# Mutations in a minibinder against a Parabacteroides DUF1232 protein

The target is a DUF1232 domain-containing protein from Parabacteroides.

Target sequence: MNTNRIEDVPFEEVHEIEKYGTYYSDNRLWKKIERVAKKVGATVLLPVFTLYYMLQDDKVSLQHKAYIVGALGYFILPIDLIPDGILPVIGFTDDIAVMTLVLKLVKDSITPEIKARANQRVAEVMGTDNV

Starting minibinder: MSKFDEVIEKNRPLFKKLIAVIFSIKELFAKSPKFSESEKNIYKKIIARILSLIDSDLTPEEAREHLKEILREAKKLRKKLRKQLKKEEEQ

Predicted structure:
């Protein structure tokens, strides 16, 4: 009997991530970016925009979008949990760890078009933030 | 391509569970400023172990044992934070 294909585990796992994805919104994302862009630079912004444009891509699966929404929500949450001293990127060590894991899990859905859009958006934000 | 990519592929369910727990922990910390430095230090150690695993040359099997330990610690922290938040909401 092949009951493992019923996706009980994937459904529960996706449902769990979607609970935390409700914190995500475009407005919250852009407000966070405006607040931190100069401090974090492309090291953090490029993963953020890569995830953002994957979320908008109709060919990216619902399961992958759940992880992406979760990772973006993680970035948006306004807390400083890890003091300096683990990594040189101050205040974003856990964001980098989490986004790295998610990007590796969804790697096959990252297209050259998504990468190009993300790079272009980083350049635009780095030129206009900090008023 | 990288050795860690193989670790991810052969341990995808554990990584998925770990990521979900980590998302929950950060949300719990965001809901209350009253969590102690002890809980934050536990979380810092969990993140440091994840970063070390990403940089490691471990086999998928060796990494799996570390992942199980990290997940166990993360679930324990999540449970502790949930309990503390529930007490705060009752006050």
């Amino acid at each position: 009997m092949n009951t493992n294909r019923i996706e009980d585990v994937p459904f529960e796992e996706v449902h769990e991530i979607e609970k935390y994805g409700t914190y995500y919104s475009d407005n919250r994302l852009w407000k966070k970016i405006e607040r931190v862009a100069k401090k974090v630079g492309a090291t953090v912004l490029l993963p953020v925009f890569t995830l953002y444009y994957m979320l908008q891509d109709d060919k990216v699966s619902l399961q992958h979008k759940a992880y992406i929404v979760g990772a973006l929500g993680y970035f948006i949450l306004p807390i400083d949990l890890i003091p300096d001293g683990i990594l040189p990127v101050i205040g974003f060590t856990d964001d980098i760890a989490v986004m790295t894991l998610v990007l590796k899990l969804v790697k096959d859905s990252i297209t050259p078009e998504i990468k190009a859009r993300a790079n272009q958006r980083v350049a635009e934000v780095m030129g206009t933030d900090n008023v | 391509m990288s050795k860690f990519d193989e670790v991810i592929e052969k341990n995808r369910p554990l990584f998925k569970k770990l990521i979900a727990v980590i998302f929950s922990i950060k949300e719990l910390f965001a809901k209350s400023p009253k969590f102690s430095e002890s809980e934050k230090n536990i979380y810092k150690k969990i993140i440091a172990r994840i970063l070390s695993l990403i940089d490691s040359d471990l086999t998928p099997e060796e990494a799996r044992e570390h992942l199980k330990e990290i997940l166990r610690e993360a679930k324990k922290l999540r449970k502790k934070l949930r309990k503390q938040l529930k007490k705060e909401e009752e006050q």

Nothing is measured in a lab: all structures are computed, and each effect is judged from the predicted interface.

Step 1. D5L/K26T scores far below the starting design, the first incumbent, and yields no reliable pose. Originally, binder D5 forms salt bridges with target K104 and K107. Binder K26 pairs with target D94 and D95, hydrogen-bonds to the Y74 backbone and lies against Y74, L77 and L81. Both charges are removed together, so either could account for the loss.

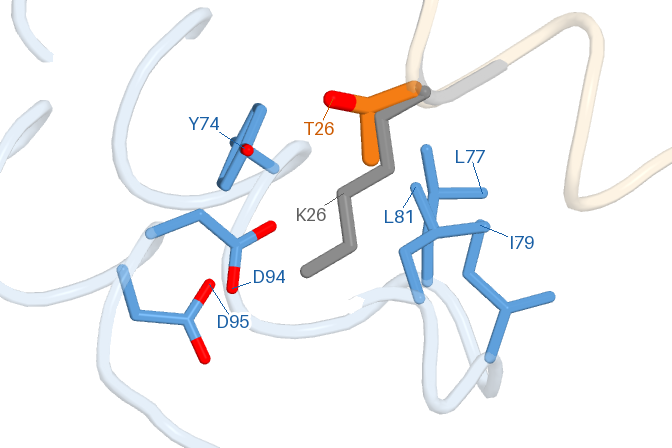
K26T near target Y74, D94 and D95, with the old side chain gray, the new one orange and target residues blue. The close-ups each come from a single predicted structure, whose polar contacts are dashed; the discussion ignores those that don't recur across predictions.

Step 2. Y43E is predicted to diminish binding sharply. Binder Y43, on the second helix, hydrogen-bonds to target Y74 and rests on L81, while the variant cannot be placed with confidence. Glutamate gives up the ring and probably brings an unwelcome negative charge near target D94.

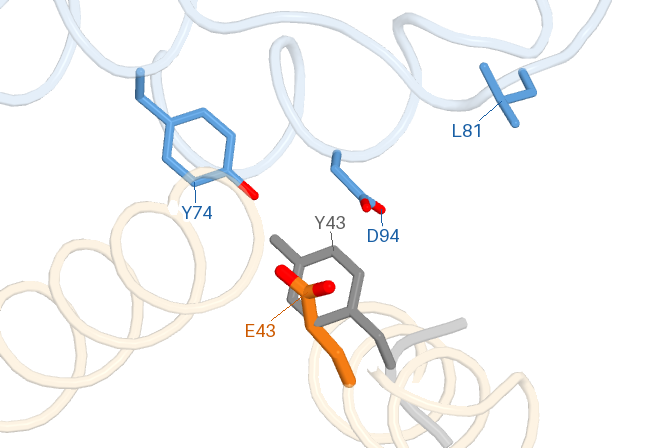
Y43E with target Y74, L81 and D94.

Step 3. E27V leaves predicted binding about level. Binder E27 touches target Y20, and valine keeps that contact and adds Y23. The acid appears dispensable beside these rings, but the extra packing brings no clear benefit, and the incumbent stays.

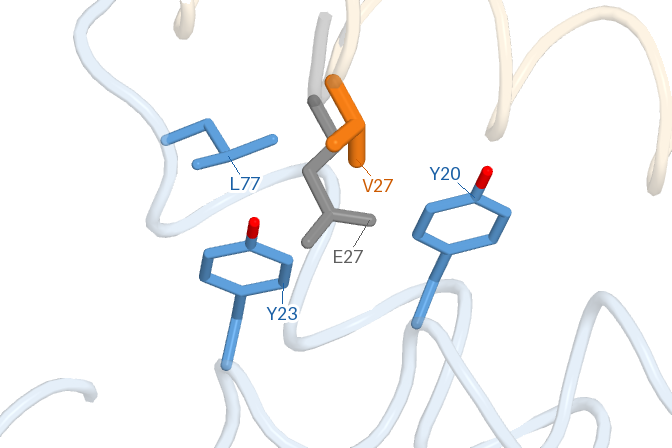
E27V with target Y20, Y23 and L77.

Step 4. I47L/I50R is a much poorer predicted binder. In the incumbent, binder I47 meets target I82 and D94, and binder I50 meets target L101. Putting a charge against that leucine is a plausible cause, but the variant has no dependable pose, and the reshaped side chain at 47 may contribute.

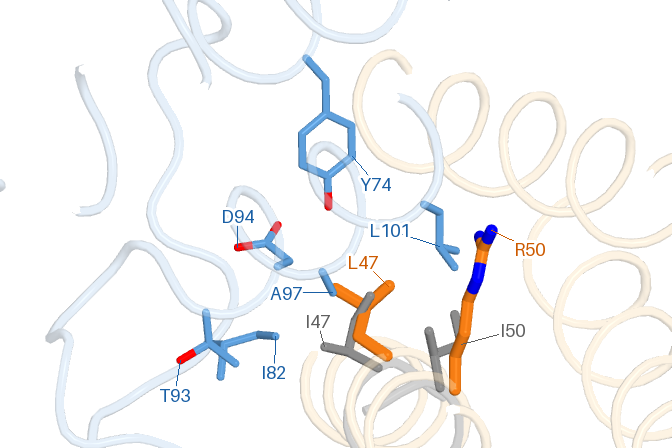
I47L/I50R, overlaid on the earlier pose, with target I82, D94 and L101.

Step 5. D5Y gives a large predicted loss, again without a trustworthy pose. Tyrosine cannot replace the salt bridges from binder D5 to target K104 and K107. This lone mutation suggests that the acid matters, and that its removal could have been enough in step 1.

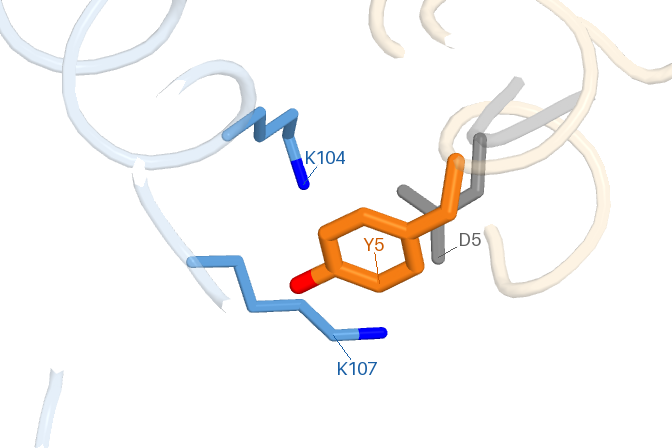
D5Y with target K104 and K107.

Step 6. Y43R scores about the same as the incumbent and is not kept. Arginine preserves the hydrogen bond to target Y74 and trades the L81 contact for a salt bridge with D94. Binder K26 meanwhile loses its own bridge to D94, which may offset the new one. Set beside Y43E, this suggests that the site accepts a positive charge far more readily than a negative one.

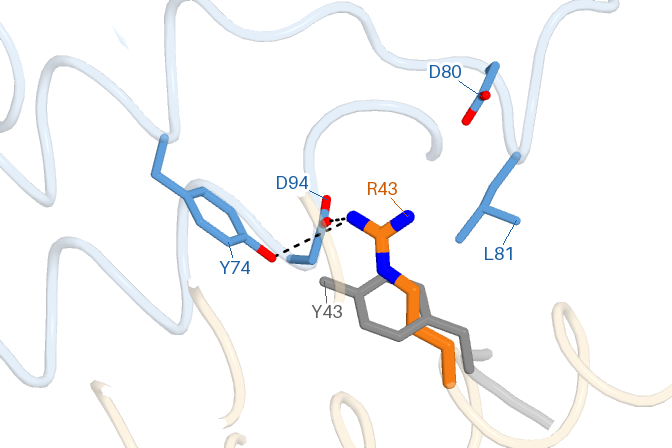
Y43R with target Y74, D80, L81 and D94.

Step 7. With D5T/F15Y, the modelled interaction gets much weaker and no convincing pose emerges. Threonine removes the charge that pairs with target K104 and K107, while tyrosine adds a hydroxyl to the binder ring lying on target L101. The earlier losses at position 5 make D5T the likelier cause, leaving the effect of F15Y unknown.

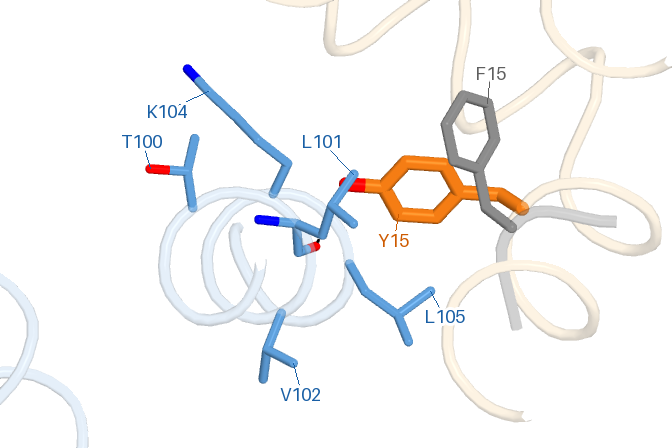
F15Y with target L101, V102, K104 and L105.

Step 8. E9D/P13E is a better predicted binder and becomes the incumbent. Neither original residue has a lasting target contact. Binder D9 now takes over the salt bridge to target K107 from D5, and binder I8 gains contact with target L105. Binder E13 makes no steady contact, though replacing proline may steady the first helix. Giving each target lysine its own acid could also help, but the two mutations are not tested separately.

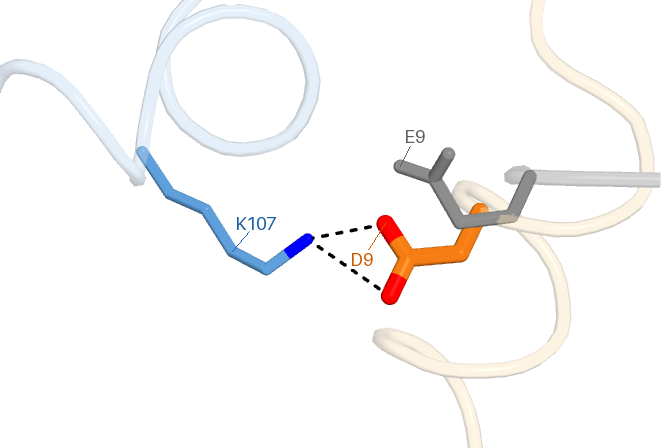
E9D with target K107.

Step 9. K26I scores far below the new incumbent, with no credible pose. The lysine's carbon chain runs along target Y74, L77, I79 and L81, while its tip binds D94, D95 and the Y74 backbone. Isoleucine is shorter and can offer only nonpolar packing. Like threonine in step 1, it presumably leaves the two acids without their partner.

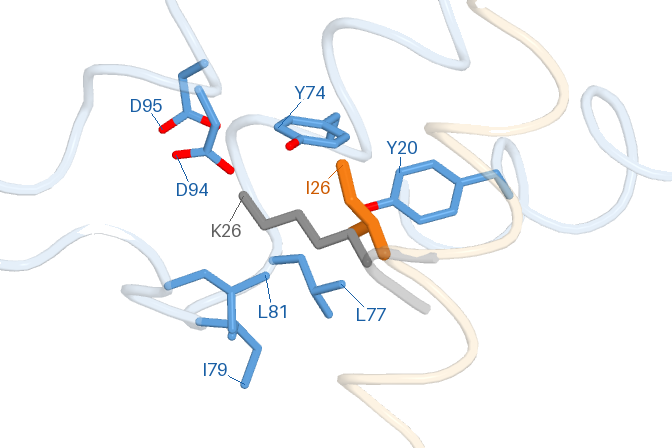
K26I, overlaid on the earlier pose, with target Y74, L81, D94 and D95.

Step 10. K26R/K44E makes little predicted difference, so the incumbent stands. Binder R26 retains salt bridges to target D94 and D95 and a hydrogen bond to Y74, but loses the packing on L77, I79 and L81 and approaches the like-charged target K32. Binder position 44 exchanges its I82 contact and D84 salt bridge for contact with target I90. The result fits a need for positive charge at 26, with more latitude at 44.

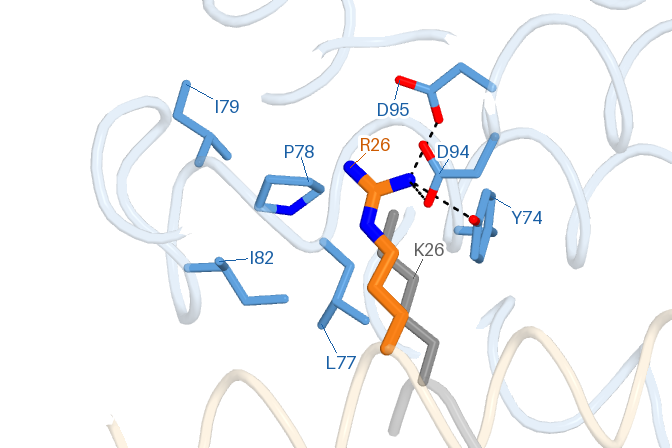
K26R with target Y74, L77, I79, D94 and D95.

Step 11. S2R/I50P produces a large predicted loss. Binder S2 only grazes target K104, and R2 finds no steady partner. Binder P50 still touches target L101, but the pose shifts: binder F4 leaves L101 and binder I22 leaves Y74, while L51 and I54 pick up other contacts. Proline probably distorts the second helix, although S2R cannot be cleared.

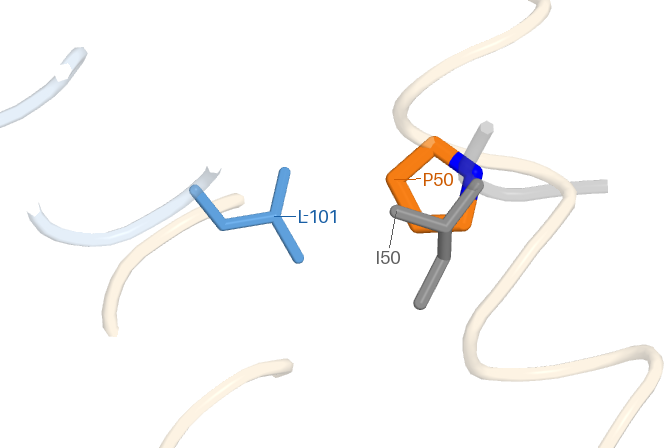
I50P with target L101, the old binder overlaid on the new pose.

Step 12. K17N/I50L is predicted to diminish binding, though less severely. Binder N17 keeps the lysine's contact with target E13 and adds V9, binder L50 still meets target L101, and binder R78 gains a salt bridge to target E13. These contacts do not explain the decline. Either the lost charge at 17 or the altered shape at 50 may be responsible.

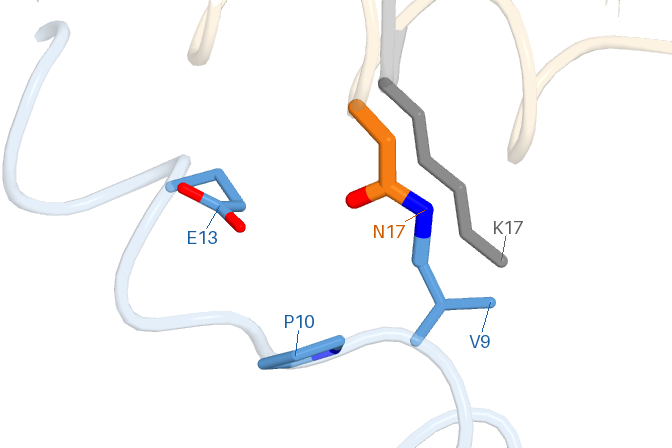
K17N with target V9, P10 and E13.

Step 13. I22M is predicted to boost binding greatly and is carried forward. Binder I22 sits against target Y74, whereas methionine only brushes Y74 and V98. Elsewhere, binder Y43 gains a hydrogen bond to target D94 and binder L51 loses target L87. The contacts hardly account for so large a gain. Perhaps the flexible, unbranched side chain lets its neighbors settle more favorably.

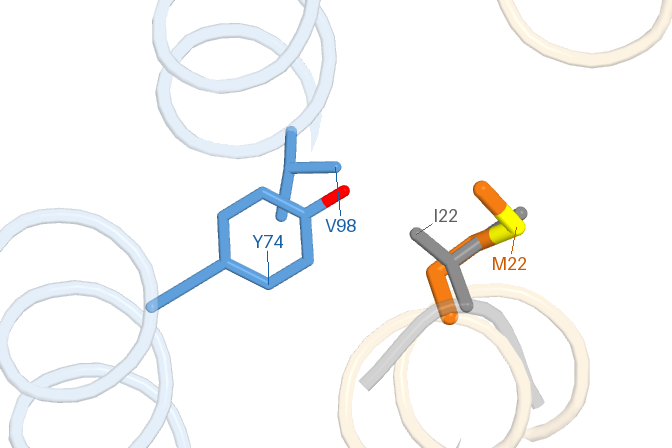
I22M with target Y74 and V98.

Step 14. With A20I/K44R, the modelled interaction gets stronger, and the variant becomes the incumbent. Binder A20 scarcely reaches target Y20, while the larger isoleucine lies against target E13, E16 and I17. Binder R44 replaces the lysine's I82 contact with a hydrogen bond to the target L81 backbone and packing on P83. Fuller coverage of the target helix and a polar anchor on its loop are both plausible contributors, and neither is isolated.

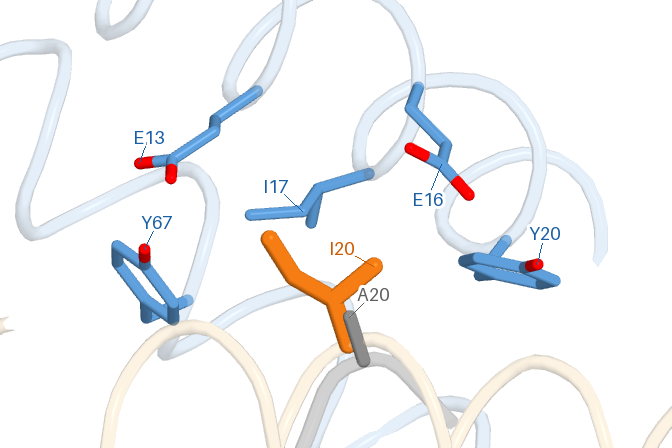
A20I with target E13, E16, I17 and Y20.

Step 15. Y43D/L51F is a far poorer predicted binder. Binder Y43 hydrogen-bonds to target Y74 and D94 and packs against L81 and D94, but aspartate keeps only a faint touch on L81. Binder F51 meets target A97 as leucine does. The loss echoes Y43E and points to an acid near D94, though the bulkier F51 may add to it.

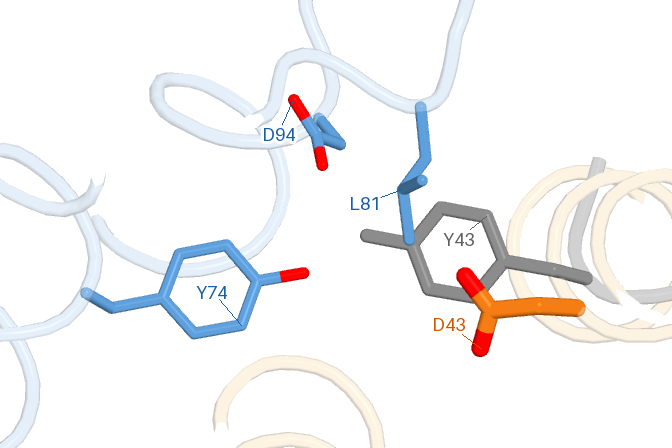
Y43D with target Y74, L81 and D94.

Step 16. F23R/L51I scores far below the incumbent. Binder F23 nestles among target I17, Y20, G70, A71, Y74 and V98, and arginine retains only G70. Binder position 51 slips from packing on target A97 to light contact with T93 and A97. Swapping a ring for a charge in a largely nonpolar pocket is the likelier cause, but L51I is not tested alone.

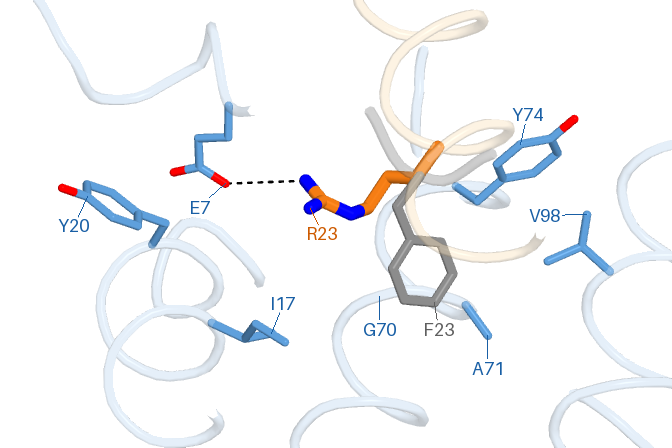
F23R with target I17, Y20, G70, A71, Y74 and V98.

The best design overall comes from step 14 and carries E9D/P13E/A20I/I22M/K44R. It is a far better predicted binder than the start, with a confidently modelled interface.

Final sequence: MSKFDEVIDKNRELFKKLIIVMFSIKELFAKSPKFSESEKNIYRKIIARILSLIDSDLTPEEAREHLKEILREAKKLRKKLRKQLKKEEEQ

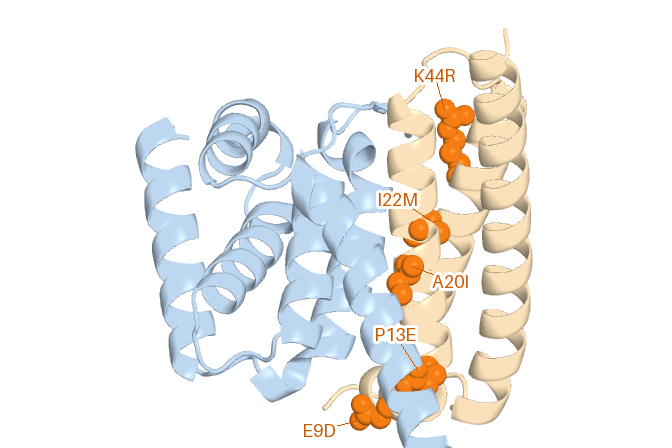
The final complex, with the target pale blue, the binder pale orange and the mutated side chains as orange spheres.

Against this target, the predictions favor nonpolar packing flanked by matched charges. Binder F23 fills the pocket by target G70, A71 and Y74, while binder F4, F15, I19, I50 and I54 gather around target L101. Methionine is preferred to isoleucine at binder position 22. Target D94 and D95 call for lysine or arginine at binder 26, and for tyrosine or arginine at 43, both of which hydrogen-bond to target Y74. Target K104 and K107 are best served by binder D5 and D9. The advantages of D9 with E13, and of I20 with R44, are seen only as pairs.

The predictions argue against removing the charge at binder 5 or 26 and against placing an acid at 43. Less firmly, because each change comes with a second mutation, they disfavor arginine at 23 and replacing I50 with arginine, proline or even leucine.